# Questions at the Surface of FliS: Residue Choices in a Minibinder

The only tryptophan of FliS sits in the middle of the surface this minibinder is built to cover. FliS is the flagellar secretion chaperone, here from Bacillales, and it keeps flagellin from assembling too early. All structures and outcomes below are computed, not measured, so experiments could disagree.

Target sequence: MQNAIQQQYLKVQVETASPGELTLLLYQGMVKSLLLAKSQFAQGNFEAMNESLHKVRAIISELIITLNMDYPIANDLRQLYEFYNRYIAEFMIKRKESMLDDVLEFARGLAETWKKAISSLKTGEQHG

Starting binder sequence: MKPLSPEEAKERFRRLTEDPPEEFFEAALPSAEGRERELEAVVRILGSDDDDGESFEEQVERTLASLR

Modelled complex:
Amino acid sequence: MQNAIQQQYLKVQVETASPGELTLLLYQGMVKSLLLAKSQFAQGNFEAMNESLHKVRAIISELIITLNMDYPIANDLRQLYEFYNRYIAEFMIKRKESMLDDVLEFARGLAETWKKAISSLKTGEQHG
Amino acid sequence: MKPLSPEEAKERFRRLTEDPPEEFFEAALPSAEGRERELEAVVRILGSDDDDGESFEEQVERTLASLR
């Protein structure tokens, strides 16, 4: 069984990632699953599409839980996450393609904004 | 707490991504306790049965390589 050895390597690789890199992995995971859902929607494969979207919703739920609520802006971000989590559920019922495009734009925008931010933090951390 | 409309959500998202306040990054970075939870979420959600084209290992490599 290669899965147990593979999962151990995955844990080691991920354990060396910074907190910012972990969050980026989640944002990119959303983008990947949304692109897959979009393809599955086009094929009419709605059962697979819903599985892909459940993965996106699981990611959003974890992002909500891990927010640092010590910062007032965290409430604004939580409202955004909650909106899109609900919007995905609504899309699964209504199946209006533009709604899926909206969620994809949200996920891509987060990933790009976050990537730029953590790249800047790495540059700023070089003090020595 | 009032739910956002689609128009309000898109507008807030646009403002956050055009000129993100520094507090946004502080709020989105997990606490020390949240880091452990985020790690387990990455492995559980992204590292499970996803054989549709790209493995978890490839996804991690692609994402982290884009930073370096």
């Amino acid at each position: 069984m290669q899965n147990a050895i593979q999962q151990q390597y995955l844990k080691v690789q991920v354990e060396t990632a910074s907190p910012g890199e972990l969050t980026l992995l989640l944002y990119q995971g959303m983008v990947k699953s949304l692109l897959l859902a979009k393809s599955q929607f086009a094929q009419g494969n709605f059962e697979a599409m819903n599985e892909s979207l459940h993965k996106v919703r699981a990611i959003i739920s974890e992002l909500i839980i891990t927010l640092n609520m010590d910062y007032p802006i965290a409430n604004d971000l939580r409202q955004l996450y909650e909106f899109y989590n609900r919007y995905i559920a609504e899309f699964m019922i209504k199946r209006k393609e533009s709604m899926l495009d909206d969620v994809l734009e949200f996920a891509r925008g987060l990933a790009e904004t976050w990537k730029k931010a953590i790249s800047s933090l790495k540059t700023g951390e070089q003090h020595g | 707490m009032k739910p956002l409309s689609p128009e309000e959500a898109k507008e807030r998202f646009r403002r956050l991504t055009e000129d993100p306040p520094e507090e946004f990054f502080e709020a989105a970075l997990p606490s020390a306790e949240g880091r452990e939870r985020e790690l387990e979420a990455v492995v559980r959600i992204l590292g499970s049965d996803d054989d549709d084209g790209e493995s978890f290992e490839e996804q991690v490599e692609r994402t982290l390589a884009s930073l370096r």

The tryptophan is target W114. In the starting model, binder residues F24, F25, A28 and L29 gather around it. Helices 1 and 2 of the binder also cover the target's L77, L80, F83 and T113, while helices 3 and 4 lie along L10, V14, L24 and L25. Charged pairs ring this greasy core, such as binder K10 with target D102 and binder R37 with target E62.

Each candidate below mutates the parent sequence, the best design so far. A candidate predicted to bind better becomes the new parent; otherwise the parent stays as it is.

## 1. Position 38, helix 3

Problem: In the parent sequence, binder E38 hydrogen-bonds to target T23 and packs against T23 and L26. Is E38H likely to strengthen binding?

Solution: Yes, likely, by prediction. H38 keeps the contacts with T23 and L26 and adds both packing and a hydrogen bond to T66. A plausible reason is that an aromatic ring with polar nitrogens suits a spot offering both threonines and a leucine. E38H is carried forward.

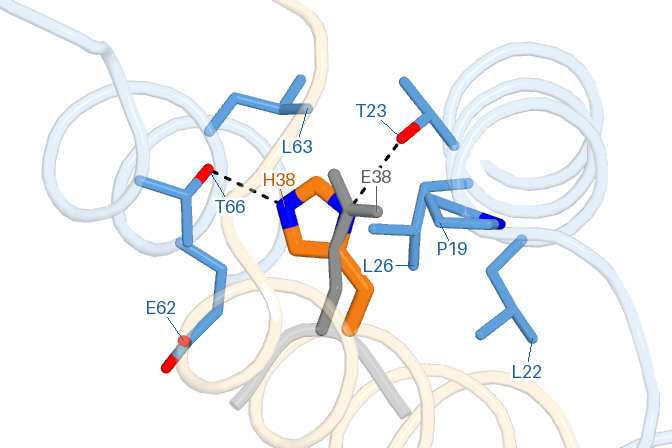
Close-up of E38H with target residues P19, L22, T23, L26, E62, L63 and T66; the old side chain is gray, the new one orange and the target blue. Here and below, any dashes link polar atoms that lie close in one sampled model; the text counts only contacts that most of the models share.

## 2. Position 63, helix 4

Problem: Binder T63 packs on target L24 and L25 and hydrogen-bonds to Q28. Is the effect of T63V on predicted affinity positive, negative, or null?

Solution: Positive. V63 gives up the hydrogen bond but still packs on L24, L25 and Q28. The likely reason is polarity: valine is about threonine's size, yet fully nonpolar, which suits two leucines. T63V joins the parent sequence.

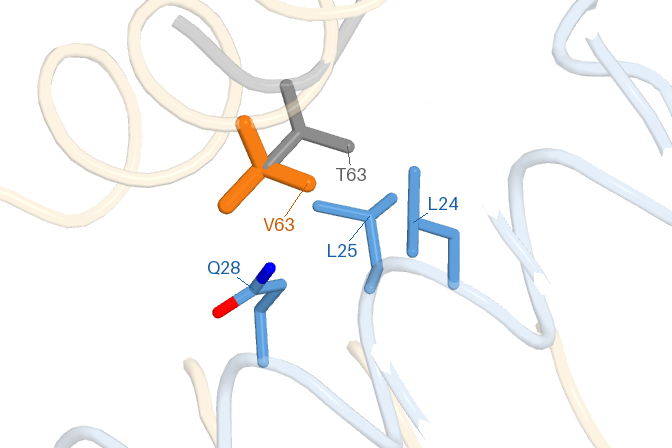
Close-up of T63V beside target residues L24, L25 and Q28.

## 3. Positions 23 and 59, helices 2 and 4

Problem: Binder E23 packs on target Y71, and binder Q59 hydrogen-bonds to K32. If E23Q/Q59F went into the binder, would the modelled complex with the target be more or less stable?

Solution: Less stable. Q23 still packs on Y71, and F59 trades its hydrogen bond for packing on K32, L35 and L36. Elsewhere, L39 loses K11 and L46 loses L25, which may contribute. The pair was changed together, so neither mutation can be blamed alone.

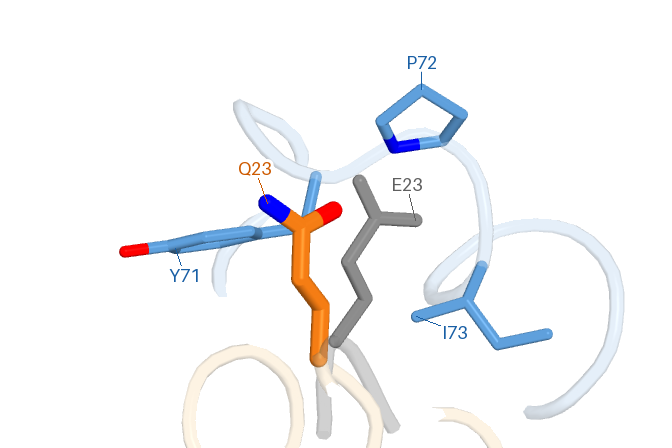
Close-up of E23Q with target residues Y71, P72 and I73.

## 4. Positions 17 and 26, helices 1 and 2

Problem: Binder T17 only grazes target G109 and T113, while binder E26 packs on Y71. Rate T17I/E26K as positive, negative, or null for affinity.

Solution: Positive, most likely, according to the model. I17 now packs properly on G109 and T113, and K26 stays against Y71. The larger, greasier isoleucine probably fills space that threonine left open, though the share owed to E26K is unknown. The gain comes despite a lost salt bridge between binder R12 and target D76. Both mutations are carried forward.

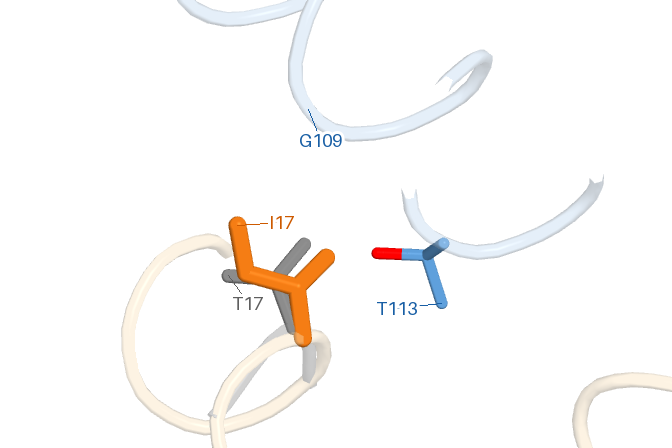
Close-up of T17I with target residues G109 and T113.

## 5. Positions 32 and 38, helix 3

Problem: Binder A32 has no lasting contact with the target. Binder H38, now in the parent sequence, bonds to target T23 and T66 and packs on both and on L26. Judge the A32K/H38R variant: does predicted binding to the target drop?

Solution: Yes, it drops. K32 of the binder also finds no partner. R38 keeps both threonine bonds and adds one to the backbone of L63, but no longer packs on T23. Losing the aromatic ring may matter here, though A32K could equally be responsible.

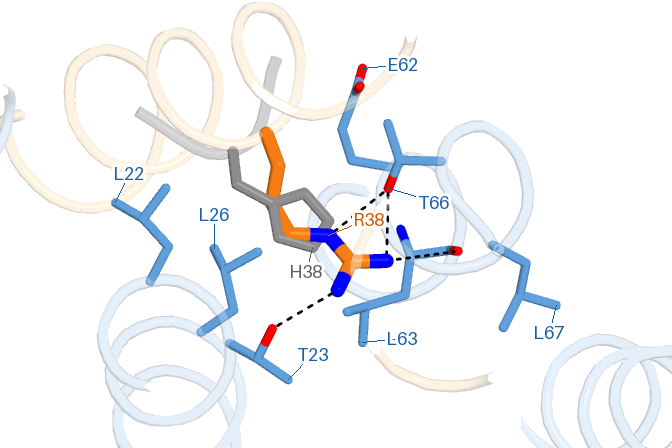
Close-up of H38R with target residues L22, T23, L26, E62, L63, T66 and L67.

## 6. Position 59, helix 4

Problem: Binder Q59 hydrogen-bonds to target K32. Is Q59F, now on its own, likely to strengthen binding?

Solution: No, it is probably neutral in the model. F59 packs on K32, L35 and L36, but the salt bridges from binder D52 and E54 to K32 disappear. Greasy contact gained and charge pairing lost may roughly cancel. This also casts suspicion on E23Q in the earlier pair, although the parent sequence has changed since then.

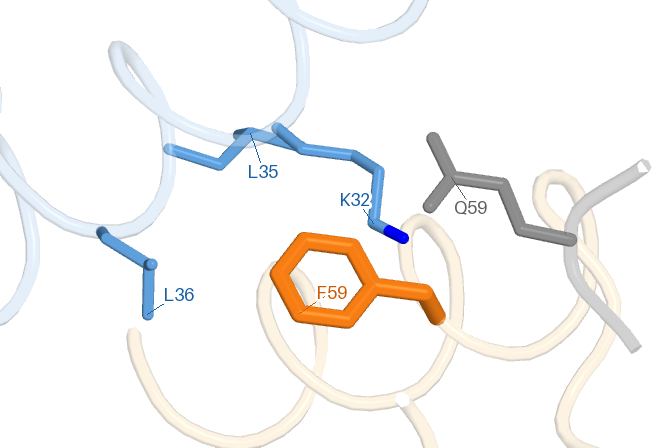
Close-up of Q59F near target residues K32, L35 and L36, with the old binder laid onto the new pose.

## 7. Position 65, helix 4

Problem: Binder A65 makes no lasting contact with the target. Is the effect of A65S on predicted affinity positive, negative, or null?

Solution: Negative. S65 does not reach the target either, and no other contact changes. The interface therefore does not explain the result; the added polar group may disturb the binder itself, but that is a guess.

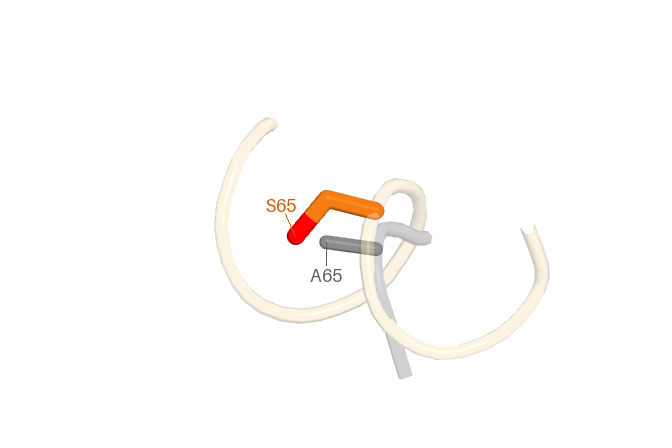
Close-up of A65S, where no target residue is close enough to be drawn.

## 8. Position 20, the loop between helices 1 and 2

Problem: Binder P20 packs on target T113. If P20R went into the binder, would the modelled complex with the target be more or less stable?

Solution: About equally stable. R20 leaves T113 and lies against I73, while binder L16 gains I73 and L77. In return, binder P21 loses I73, and L4 loses Q79. The exchange looks balanced, which fits the flat result.

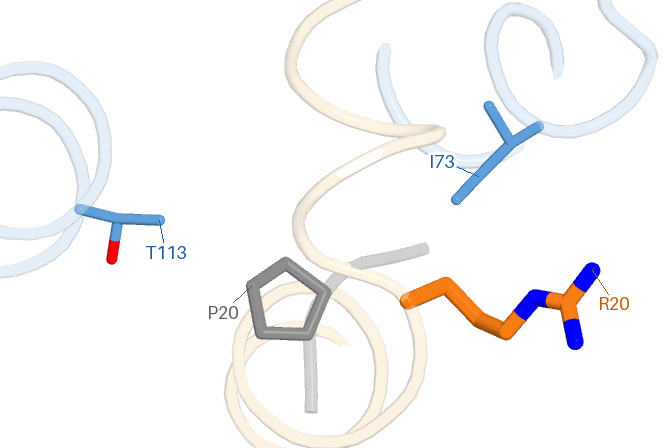
Close-up of P20R with target residues I73 and T113.

## 9. Position 30, the loop between helices 2 and 3

Problem: Binder P30 packs on target P19. Rate P30Q as positive, negative, or null for affinity.

Solution: Negative, most likely, and the predicted loss is large. Q30 still touches P19 and even gains a hydrogen bond to T23, so its own contacts do not account for the damage. One possible reason is that a polar, flexible side chain replaces a rigid, nonpolar one in a tight turn.

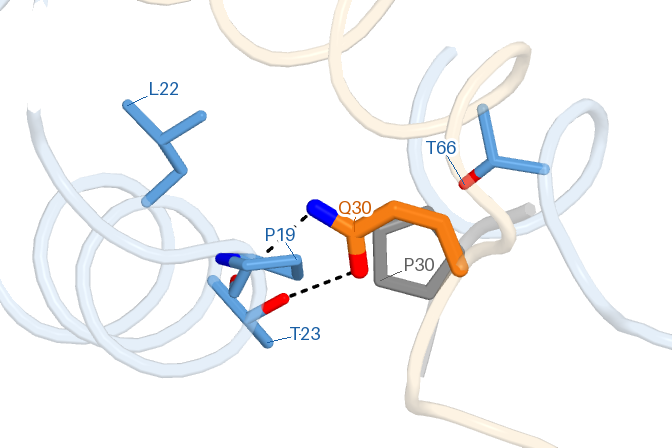
Close-up of P30Q with target residues P19, L22, T23 and T66.

## 10. Position 48, the loop between helices 3 and 4

Problem: Binder S48 hydrogen-bonds to target K55. Judge the S48W variant: does predicted binding to the target drop?

Solution: Yes, it drops. W48 has no lasting contact with the target, although neighboring binder D49 picks up a salt bridge to K55. Probably a small polar partner for the lysine has been exchanged for a bulky aromatic one with nothing to pack against.

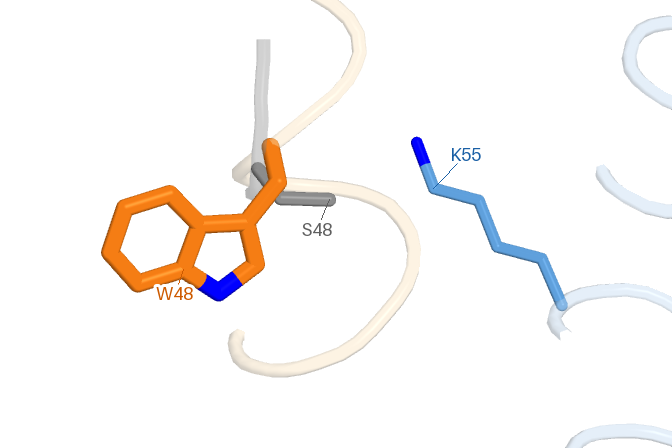
Close-up of S48W with target residue K55.

## 11. Position 66, helix 4

Problem: Binder S66 just brushes target K115. Is S66E likely to strengthen binding?

Solution: No, it probably weakens it, by the model's estimate. E66 does form a salt bridge with K115, as opposite charges should, but binder D52 loses its own with K32. That trade may be part of the answer; the contacts do not settle it.

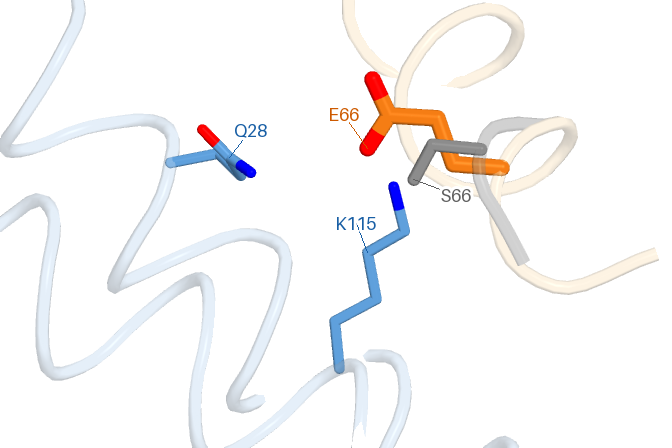
Close-up of S66E with target residues Q28 and K115.

## 12. Positions 12 and 30, helix 1 and the following turn region

Problem: Binder R12 hydrogen-bonds to target Q79, and binder P30, in the loop after helix 2, packs on P19. Is the effect of R12Y/P30R on predicted affinity positive, negative, or null?

Solution: Negative, and strongly so. Y12 bonds to D76 and packs on D76 and L80. R30 abandons P19 for T66, bonding to its backbone. Replacing P30 is the likelier culprit, since P30Q alone is also predicted to be very harmful, but the part played by R12Y remains open.

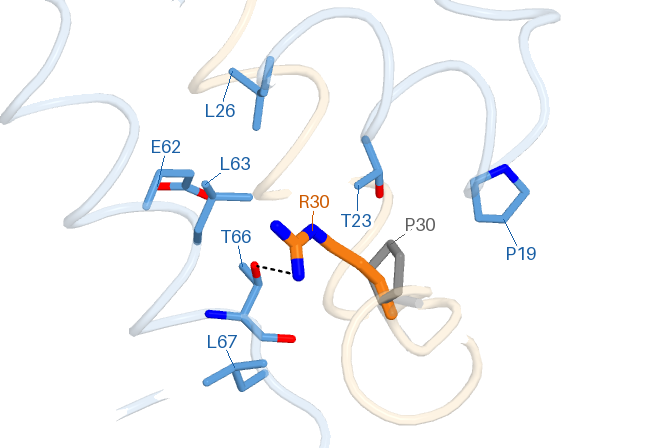
Close-up of P30R with target residues P19, T23, L26, E62, L63, T66 and L67.

## 13. Positions 27 and 57, helices 2 and 4

Problem: Binder A27 packs on target Y71 and A74, and its backbone bonds to the backbone of N68. Binder E57 packs on Q13. If A27I/E57Q went into the binder, would the modelled complex with the target be more or less stable?

Solution: Less stable, by a wide margin. I27 keeps the backbone bond and adds I73 and L77, while Q57 moves to L10. Yet binder I17 and F25 both lose T113. The bulkier isoleucine may crowd helix 2 out of place, though E57Q cannot be cleared.

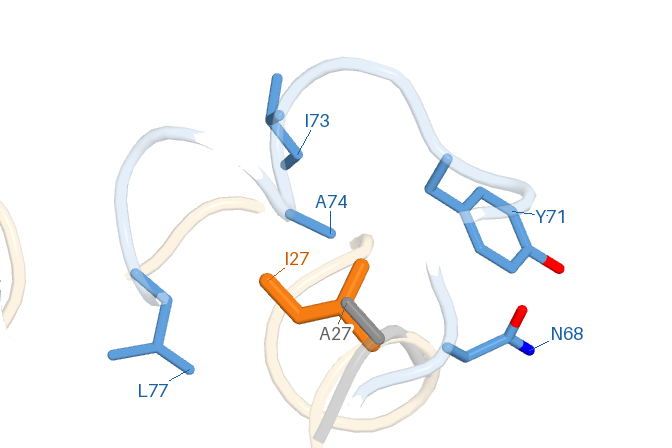
Close-up of A27I with target residues N68, Y71, I73, A74 and L77.

## 14. Positions 20 and 31, two loops

Problem: Binder P20 packs on target T113, and binder S31 has no lasting contact. Rate P20R/S31T as positive, negative, or null for affinity.

Solution: Positive, most likely, in the model's ranking. R20 again packs on I73, and this time it also forms a salt bridge with D76, a natural match of charges. T31 barely meets N68. P20R alone looks neutral, so the gain may depend on S31T or on the pairing. Both mutations enter the parent sequence.

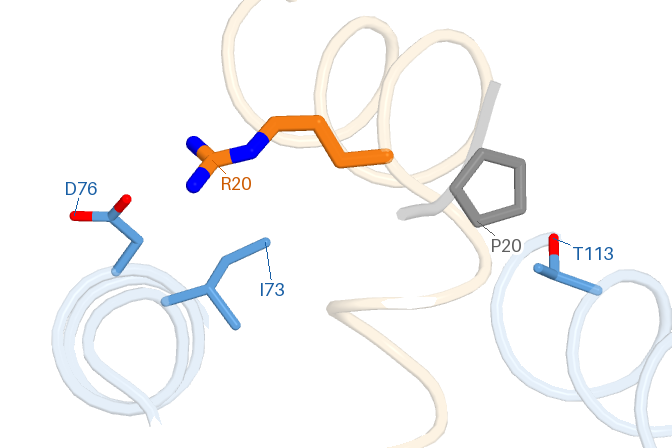
Close-up of P20R with target residues I73, D76 and T113.

## 15. Position 52, the loop between helices 3 and 4

Problem: Binder D52 forms a salt bridge with target K32. Judge the D52Y variant: does predicted binding to the target drop?

Solution: Yes, it drops. Y52 packs on L36 instead, and binder Q59 bonds to K32, but binder D50 loses its salt bridge with K55. The likely reason is the loss of negative charge facing lysines.

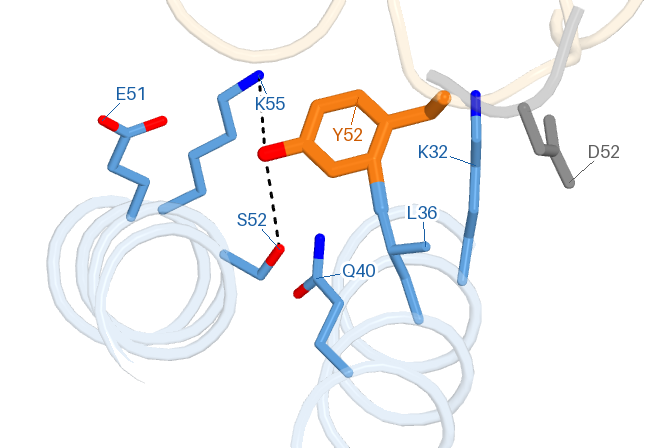
Close-up of D52Y with target residues K32, L36, Q40, E51, S52 and K55.

## 16. Positions 38 and 56, helices 3 and 4

Problem: Binder H38 bonds to target T23 and T66 and packs on both and on L26. Binder F56 packs on L10, Q13 and V14. Is H38E/F56M likely to strengthen binding?

Solution: No, it probably weakens it, and severely. E38 keeps its threonine contacts, but M56 leaves its old neighbors for Q28, G29 and K32, and binder L29 and P30 both lose P19. Losing aromatic rings at both positions may be costly; the two effects cannot be separated.

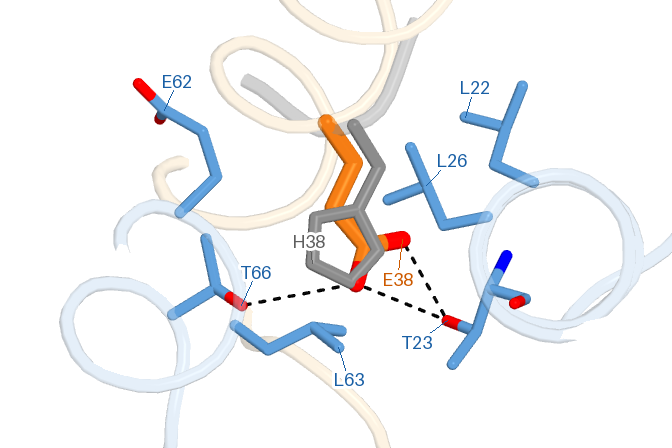
Close-up of H38E with target residues L22, T23, L26, E62, L63 and T66.

## What this target wants from a binder

The best design carries T17I, P20R, E26K, S31T, E38H and T63V, and is predicted to bind far better than the start.

Final binder sequence: MKPLSPEEAKERFRRLIEDRPEEFFKAALPTAEGRERHLEAVVRILGSDDDDGESFEEQVERVLASLR

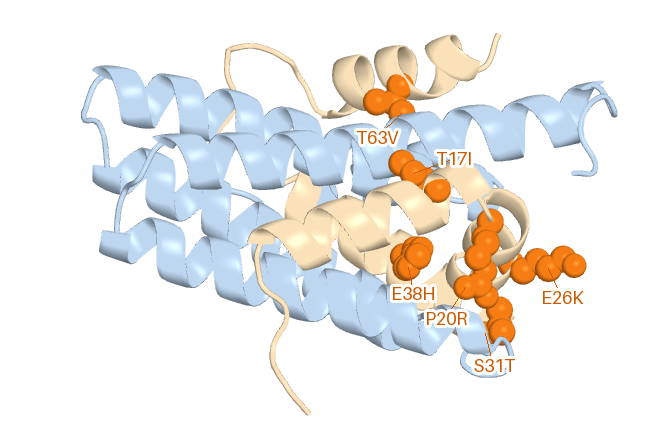
The whole final complex, with the target pale blue, the binder pale orange and the side chains that differ from the start as orange spheres.

The predictions favor a greasy core. Binder F13, L16, F24 and F25 cover target L77, L80, F106, T113 and W114; these positions are untested, so their importance is inferred from contacts. I17 extends this patch and V63 suits L24 and L25, the latter shown by a mutation tested alone. F56 seems best left aromatic against L10 and V14, though its one replacement came with another mutation.

Position 38 favors histidine, which combines a ring with hydrogen bonds to T23 and T66. Arginine and glutamate make similar bonds yet fare worse in their pairs, so counting bonds is not enough.

Around the rim, charge should match the target: acids such as D52 near K32 and K55, and basic residues near D76, D102 and E62. A new salt bridge is no guarantee, as S66E shows. Position 48 favors a small polar residue over tryptophan.

Finally, the predictions advise keeping P30 beside P19, leaving A65 alone, and being wary of bulk at A27, where the evidence comes from a pair. Position 59 accepts glutamine or phenylalanine about equally.